# Side-chain choices for a nanobody against a helix-hairpin-helix protein

The target is a bacterial helix-hairpin-helix domain-containing protein, or possibly one domain of it. The site consists of a short loop and the helical surfaces around it, and the binder is a nanobody. All structures and binding effects described here are computed, not measured.

Target sequence: MKLSVVAPSDKHLAIRDFQRIPGVGRQIAEDLWALGYRSVEELRGQDPDSMYEKLCDQSHVIIDRCMLYVFRCAVYFASNSRHDPELLKWWRWKDRQKAANE

Starting nanobody: DVQLVESGGGLVQPGGSLRLSCAASGFTFSIYIMGWFRQAPGKEREFIGAISRLGDGAFYAVSVKGRFTISRDNSKNTLYLQMNSLRPEDTAVYYCAAISSFYFIEDDLDYWGQGTLVTVSS

Co-folded model of the target and the binder:
Amino acid sequence: MKLSVVAPSDKHLAIRDFQRIPGVGRQIAEDLWALGYRSVEELRGQDPDSMYEKLCDQSHVIIDRCMLYVFRCAVYFASNSRHDPELLKWWRWKDRQKAANE
Amino acid sequence: DVQLVESGGGLVQPGGSLRLSCAASGFTFSIYIMGWFRQAPGKEREFIGAISRLGDGAFYAVSVKGRFTISRDNSKNTLYLQMNSLRPEDTAVYYCAAISSFYFIEDDLDYWGQGTLVTVSS
Repeated sequence: MKLSVVAPSDKHLAIRDFQRIPGVGRQIAEDLWALGYRSVEELRGQDPDSMYEKLCDQSHVIIDRCMLYVFRCAVYFASNSRHDPELLKWWRWKDRQKAANE
Repeated sequence: DVQLVESGGGLVQPGGSLRLSCAASGFTFSIYIMGWFRQAPGKEREFIGAISRLGDGAFYAVSVKGRFTISRDNSKNTLYLQMNSLRPEDTAVYYCAAISSFYFIEDDLDYWGQGTLVTVSS
């Protein structure tokens, strides 16, 4: 029904939708679902730093900082209808070289 | 065939420095978190630290923080451990390890090296 956005088939569709994002496979799509997102559109305007911090808080383990870079790319992907091919490479979203200690 | 081969171990006096290397082959080095562990005789394996797959962030155990530095060169498929201000309690066999997950889980290592012995003694 159109009043419910969460059902077993809805999770499957959300996971598949997330995997359209460059660098997002099944595991990272599950992470986006666990963060409360239900579609790529819901990433529009979100803060990648906050997404990464929340995932770290939930997981109780150390998560590679590159997950933040994947989230930066994901928010860019969701926030634009047209994309620069270089900005679809999640590793381009790393910190500046000297800033590894920020 | 995956291989992780540590080198650079040896005998060093307290307060000294050593640099360990871990040469990797048989897998795509740049997509793995890399880490260092050590095991002293009669003791359990101890986590030392790990470094992100891009080399831009590292995490250290409290026992070595400030004294040890992990780095990597993805163009050479090599992981490094710079050990400064060495103490007798740093005496151990040092191992490198590789983890493909974005999550660092010490019990879920994909690959593990043969080890290199570091002895810190007068």

Numbering runs sequentially along each chain and follows no antibody scheme. The target's loop spans V61 to D64. In the starting model, the binder's CDR3 residues F102 and F104 form backbone hydrogen bonds with this loop, while Y103 reaches target D31. From CDR2, R53 forms a salt bridge with target D64, and L54 and D56 lie against target Y69. Each step makes one change to the current lead, the best design so far, and is judged against it.

## CDR3 and CDR1 around the target loop

Step 1. Following D107E, the target is predicted to be bound far better than by the starting design. Glutamate keeps the negative charge and adds one methylene, but neither residue has a steady target contact at this CDR3 position. Elsewhere, binder framework residue F47 now meets target I62, and binder F102 rests against target D64. The benefit may therefore be indirect, perhaps through the way CDR3 sits. E107 is carried forward.

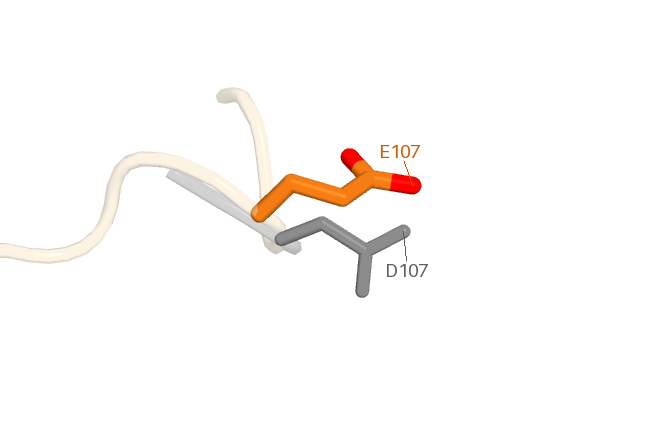
Close-up of D107E, with the old side chain gray and the new one orange; target residues, blue in close-ups, are too distant to be drawn here. Each close-up shows one of several predicted models, with close polar atoms joined by dashes; the discussion ignores those that don't recur across predictions.

Step 2. Here I33L raises predicted binding. This CDR1 residue lies against target D64 both before and after the change, so the contacts do not explain the gain. Leucine branches farther from the backbone than isoleucine and may simply fit more comfortably. L33 joins the current lead.

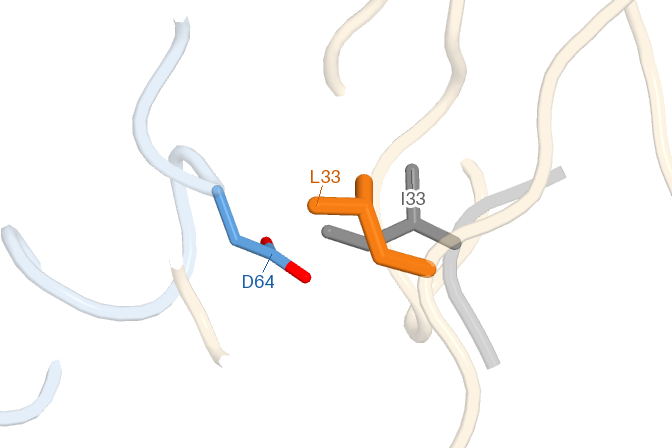
The I33L change beside target D64.

## CDR2 against target D64 and Y69

Step 3. With L54V, predicted affinity is diminished versus the current lead. Leucine touches target C66, Y69 and K94. The shorter valine keeps C66 and meets W90 but gives up Y69 and K94, and binder I105 also loses touch with target V61. Valine probably covers this largely nonpolar patch less well, and the change is dropped.

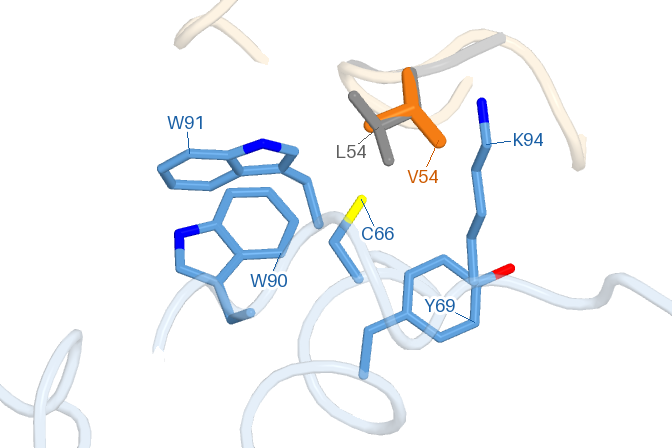
The L54V change among target C66, Y69, W90, W91 and K94.

Step 4. Set against the current lead, R53H is computed to bind far worse. Arginine lies along target D64 and C66, holding D64 with both a salt bridge and a backbone hydrogen bond. The histidine variant cannot be placed reliably on the target. Histidine is shorter and mostly uncharged, so loss of the charge pairing is a likely cause. R53 stays.

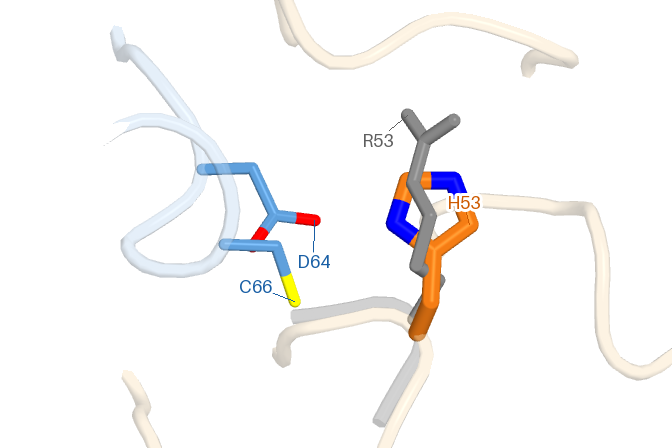
The R53H change with target D64 and C66.

Step 5. D56G is predicted to be strongly unfavorable for binding. Aspartate rests against target Y69 and forms a hydrogen bond with it, whereas the glycine variant yields no dependable model of the complex. Removing the side chain takes away that hydrogen-bond acceptor and may also loosen CDR2. D56 is kept.

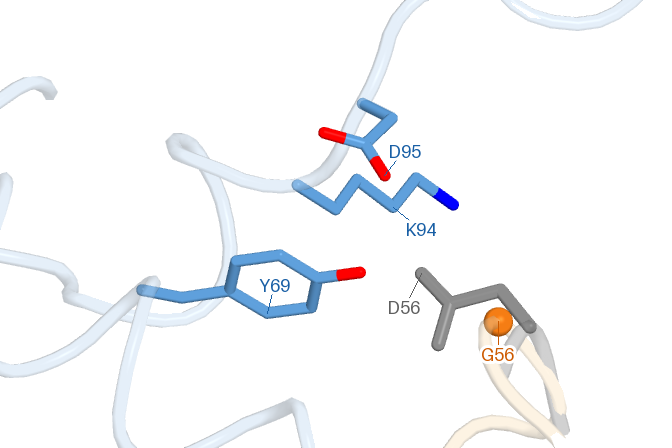
The D56G variant laid onto the current lead's pose, near target Y69, K94 and D95.

## CDR3 facing target D31

Step 6. Following Y103R, the target is expected to be bound about as well as by the current lead. Tyrosine forms a hydrogen bond with target D31 and lies against D31, V61 and I63. Arginine makes a salt bridge to D31 and retains only the packing with V61, while binder S52 gains a hydrogen bond to target D64. The new polar contacts plausibly offset the lost ring contacts. The current lead keeps Y103.

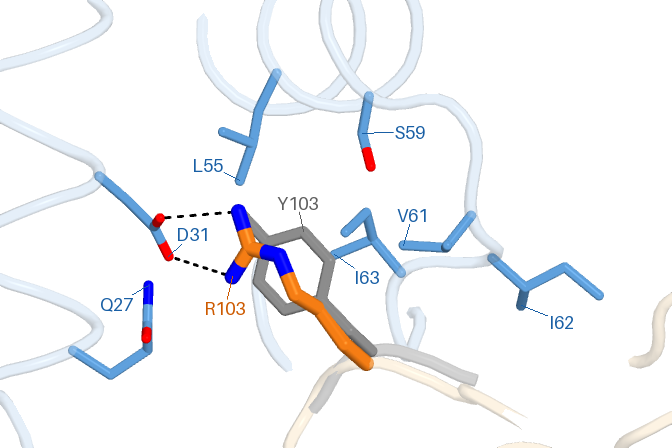
The Y103R change near target Q27, D31, V61, I62 and I63.

## CDR2 and the target's aromatic patch

Step 7. Here L54F raises modelled binding. Phenylalanine preserves leucine's contacts with target C66, Y69 and K94 and adds W90 and W91. Its neighbors engage too: binder S52 forms hydrogen bonds with target D64 and the backbone of R65, and binder D56 settles against R65, although binder F102 no longer packs against D64. A flat ring seems to suit this aromatic surface and may help seat the rest of CDR2. F54 is carried forward.

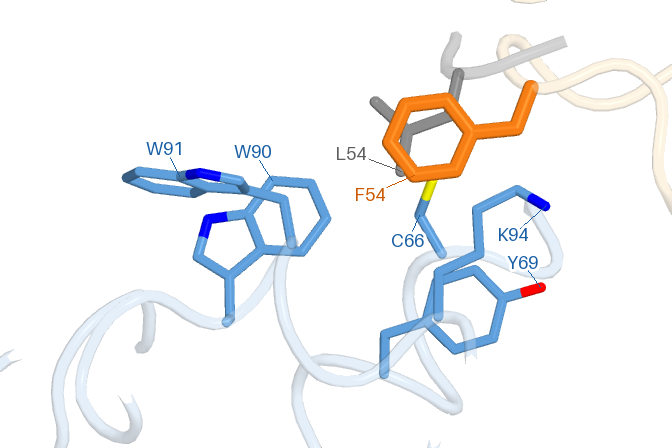
The L54F change among target C66, Y69, W90, W91 and K94.

Step 8. With F54I, predicted affinity falls far below that of the current lead. Isoleucine still touches target C66, Y69 and K94 but neither tryptophan. Binder S52 loses its hydrogen bonds and binder D56 leaves target R65, while binder F102 returns to target D64. Taken with valine, this suggests that position 54 poorly tolerates branching next to the backbone. F54 stays.

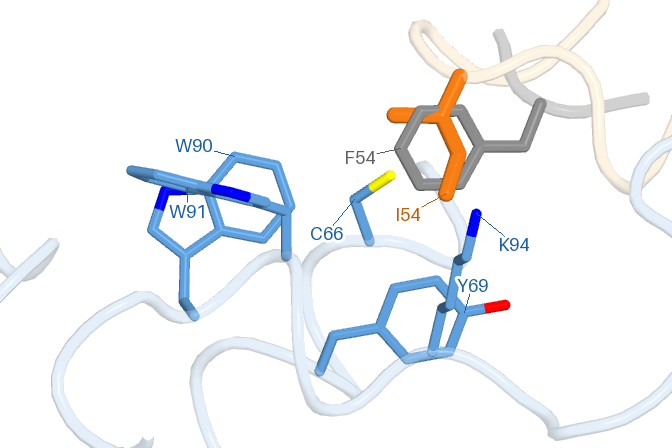
The F54I change with target C66, Y69, W90, W91 and K94.

## Polar groups in CDR3 and CDR2

Step 9. Compared with the current lead, Y103F is computed to bind far worse. The tyrosine now lies against target Q27, D31, V61, I63 and M67 and still forms its hydrogen bond with D31. Phenylalanine lacks only the hydroxyl, yet no reliable bound arrangement emerges. This points to the bond with D31 as important, and Y103 is retained.

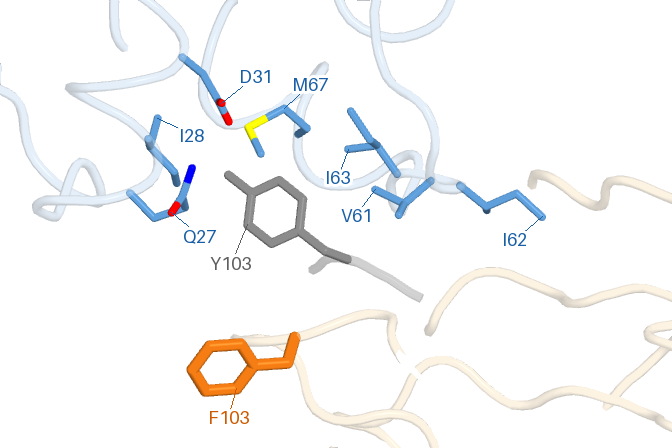
The Y103F variant laid onto the current lead's pose, near target Q27, D31, V61, I63 and M67.

Step 10. S52D is strongly unfavorable for predicted binding. Serine at this CDR2 position forms hydrogen bonds with target D64 and the R65 backbone. Aspartate touches R65 but loses those bonds and puts a negative charge close to D64, and the binder shifts on the target. Repulsion between the carboxylates is the likely cause. S52 remains.

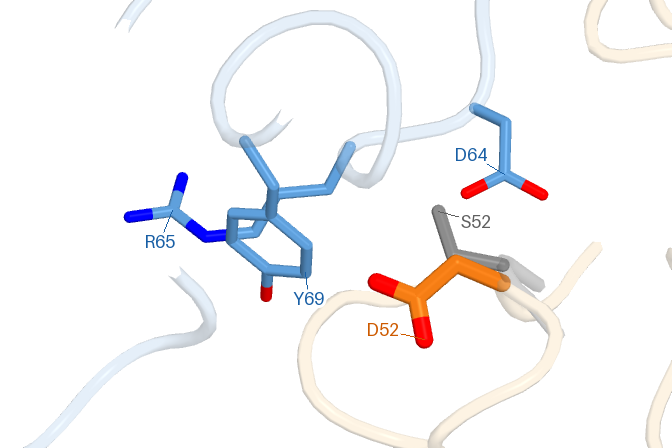
The S52D change with target D64, R65 and Y69.

Step 11. Following G57D, the target is predicted to be bound about as well as before. Glycine in CDR2 only grazes target R65, whereas aspartate rests against it. No salt bridge appears despite the opposite charges, and binder D56 loses its packing with target Y69. The gain and loss may cancel, and the current lead keeps G57.

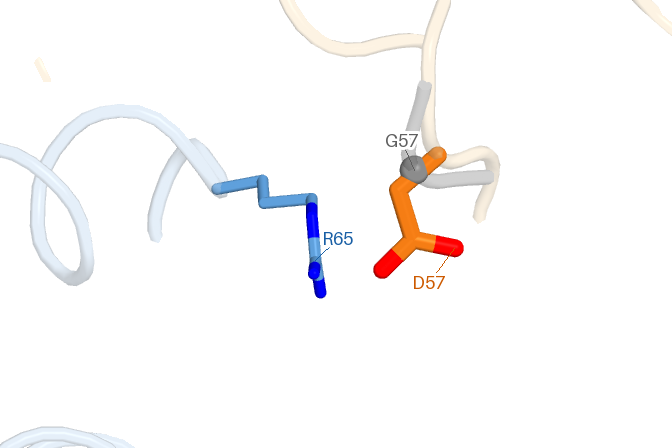
The G57D change beside target R65.

## CDR2 along the target from D64 to Y69

Step 12. Here D56W sharply lowers predicted binding. Aspartate fits against target R65 and Y69, with a hydrogen bond to the latter. With tryptophan, the binder's placement is too uncertain for contacts to be read. Since both glycine and a bulky ring fare badly, the position probably calls for a compact hydrogen-bond acceptor. D56 stays.

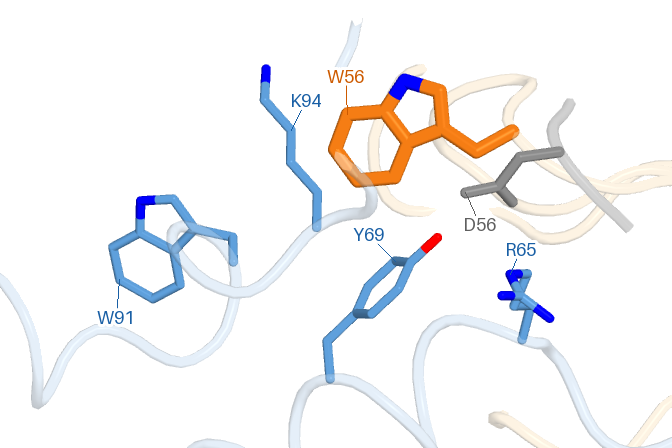
The D56W change near target R65, Y69, W91 and K94.

Step 13. With F54Y, the current lead's predicted affinity is roughly retained. Tyrosine keeps target C66, Y69 and K94 but loses W90 and W91, and binder D56 comes near the like-charged target D95. The tryptophan contacts thus appear dispensable. Isoleucine touches the same residues as tyrosine and fares far worse, so what matters may be the ring itself, along with the binder S52 hydrogen bonds that both aromatic variants keep. F54 remains in place.

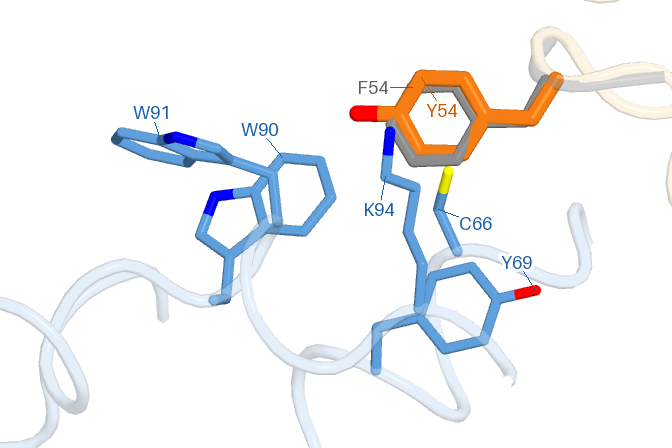
The F54Y change among target C66, Y69, W90, W91 and K94.

Step 14. Set against the current lead, R53L is computed to bind far worse. Leucine keeps the backbone hydrogen bond to target D64 and the contact with C66, but loses the salt bridge and packing with D64. Binder S52 also loses its hydrogen bonds, while binder F102 moves against D64. As with histidine, the result suggests that a long, positively charged side chain is needed. R53 is kept.

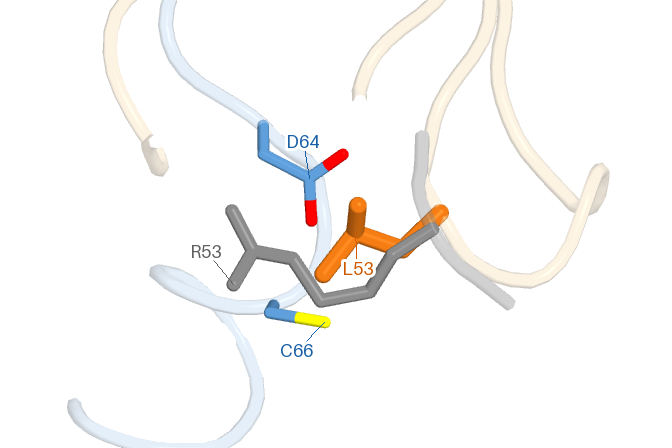
The R53L change with target D64 and C66.

## CDR3 between target D31 and the loop

Step 15. Y103W is predicted to be strongly unfavorable for binding. Tyrosine links target D31 with the nonpolar V61, I63 and M67, whereas the tryptophan variant has no trustworthy bound model. Tryptophan can donate a hydrogen bond, but its larger ring probably holds the donor in an unsuitable place. The change is dropped.

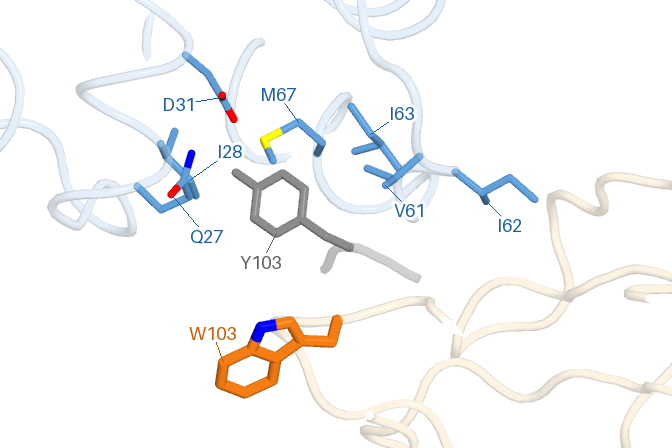
The Y103W variant laid onto the current lead's pose, near target Q27, D31, V61, I63 and M67.

Step 16. Following Y103N, the target is expected to be bound far worse than by the current lead. Again the complex cannot be modelled with confidence. Asparagine is polar, but is probably too short to reach target D31 or cover V61, I63 and M67 as tyrosine does. Y103 stays.

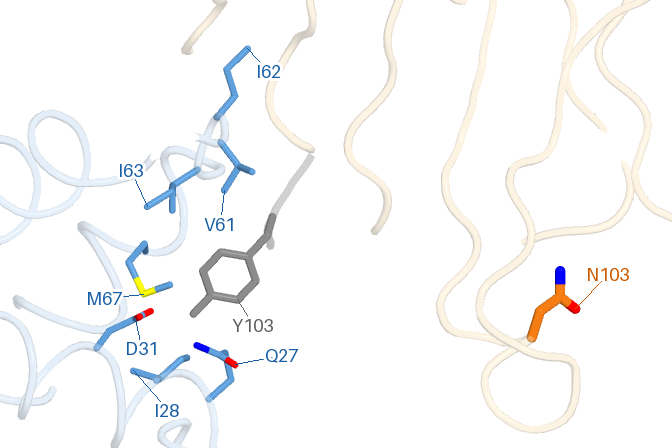
The Y103N variant laid onto the current lead's pose, near target Q27, D31, V61, I63 and M67.

## The whole interface

The best design overall is I33L+L54F+D107E, which has a confidently modelled interface and is predicted to bind far better than the start.

Final nanobody: DVQLVESGGGLVQPGGSLRLSCAASGFTFSIYLMGWFRQAPGKEREFIGAISRFGDGAFYAVSVKGRFTISRDNSKNTLYLQMNSLRPEDTAVYYCAAISSFYFIEEDLDYWGQGTLVTVSS

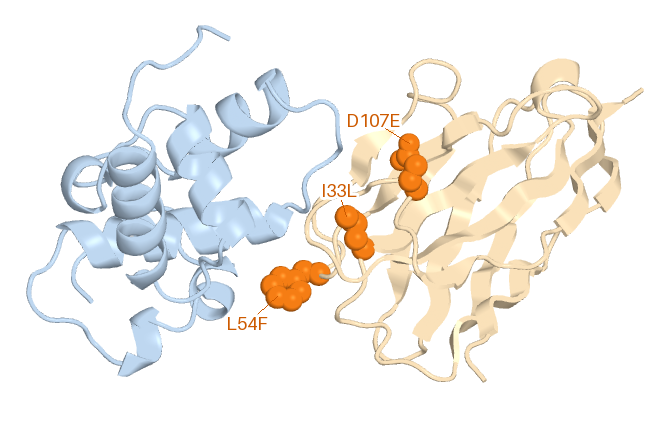
The final complex, with the target pale blue, the binder pale orange and the side chains changed by I33L+L54F+D107E as orange spheres.

The predictions favor a binder that surrounds target D64 with a long positive side chain at 53, a small neutral hydrogen-bonding one at 52, and leucine at 33. Toward target Y69, they favor an aromatic ring at binder position 54 and a compact acceptor such as aspartate at 56. Position 103 appears to need a donor that reaches target D31, as tyrosine and arginine do, and glutamate is preferred to aspartate at 107 despite having no steady contact. Binder F102 and F104 pair with the target loop's backbone, while F47, F59 and I105 add nonpolar packing, although no step tests these positions.

The predictions disfavor a negative charge at 52, loss of the positive charge at 53, and valine or isoleucine at 54. They also argue against glycine or great bulk at 56, and against side chains at 103 that cannot deliver a polar group to target D31.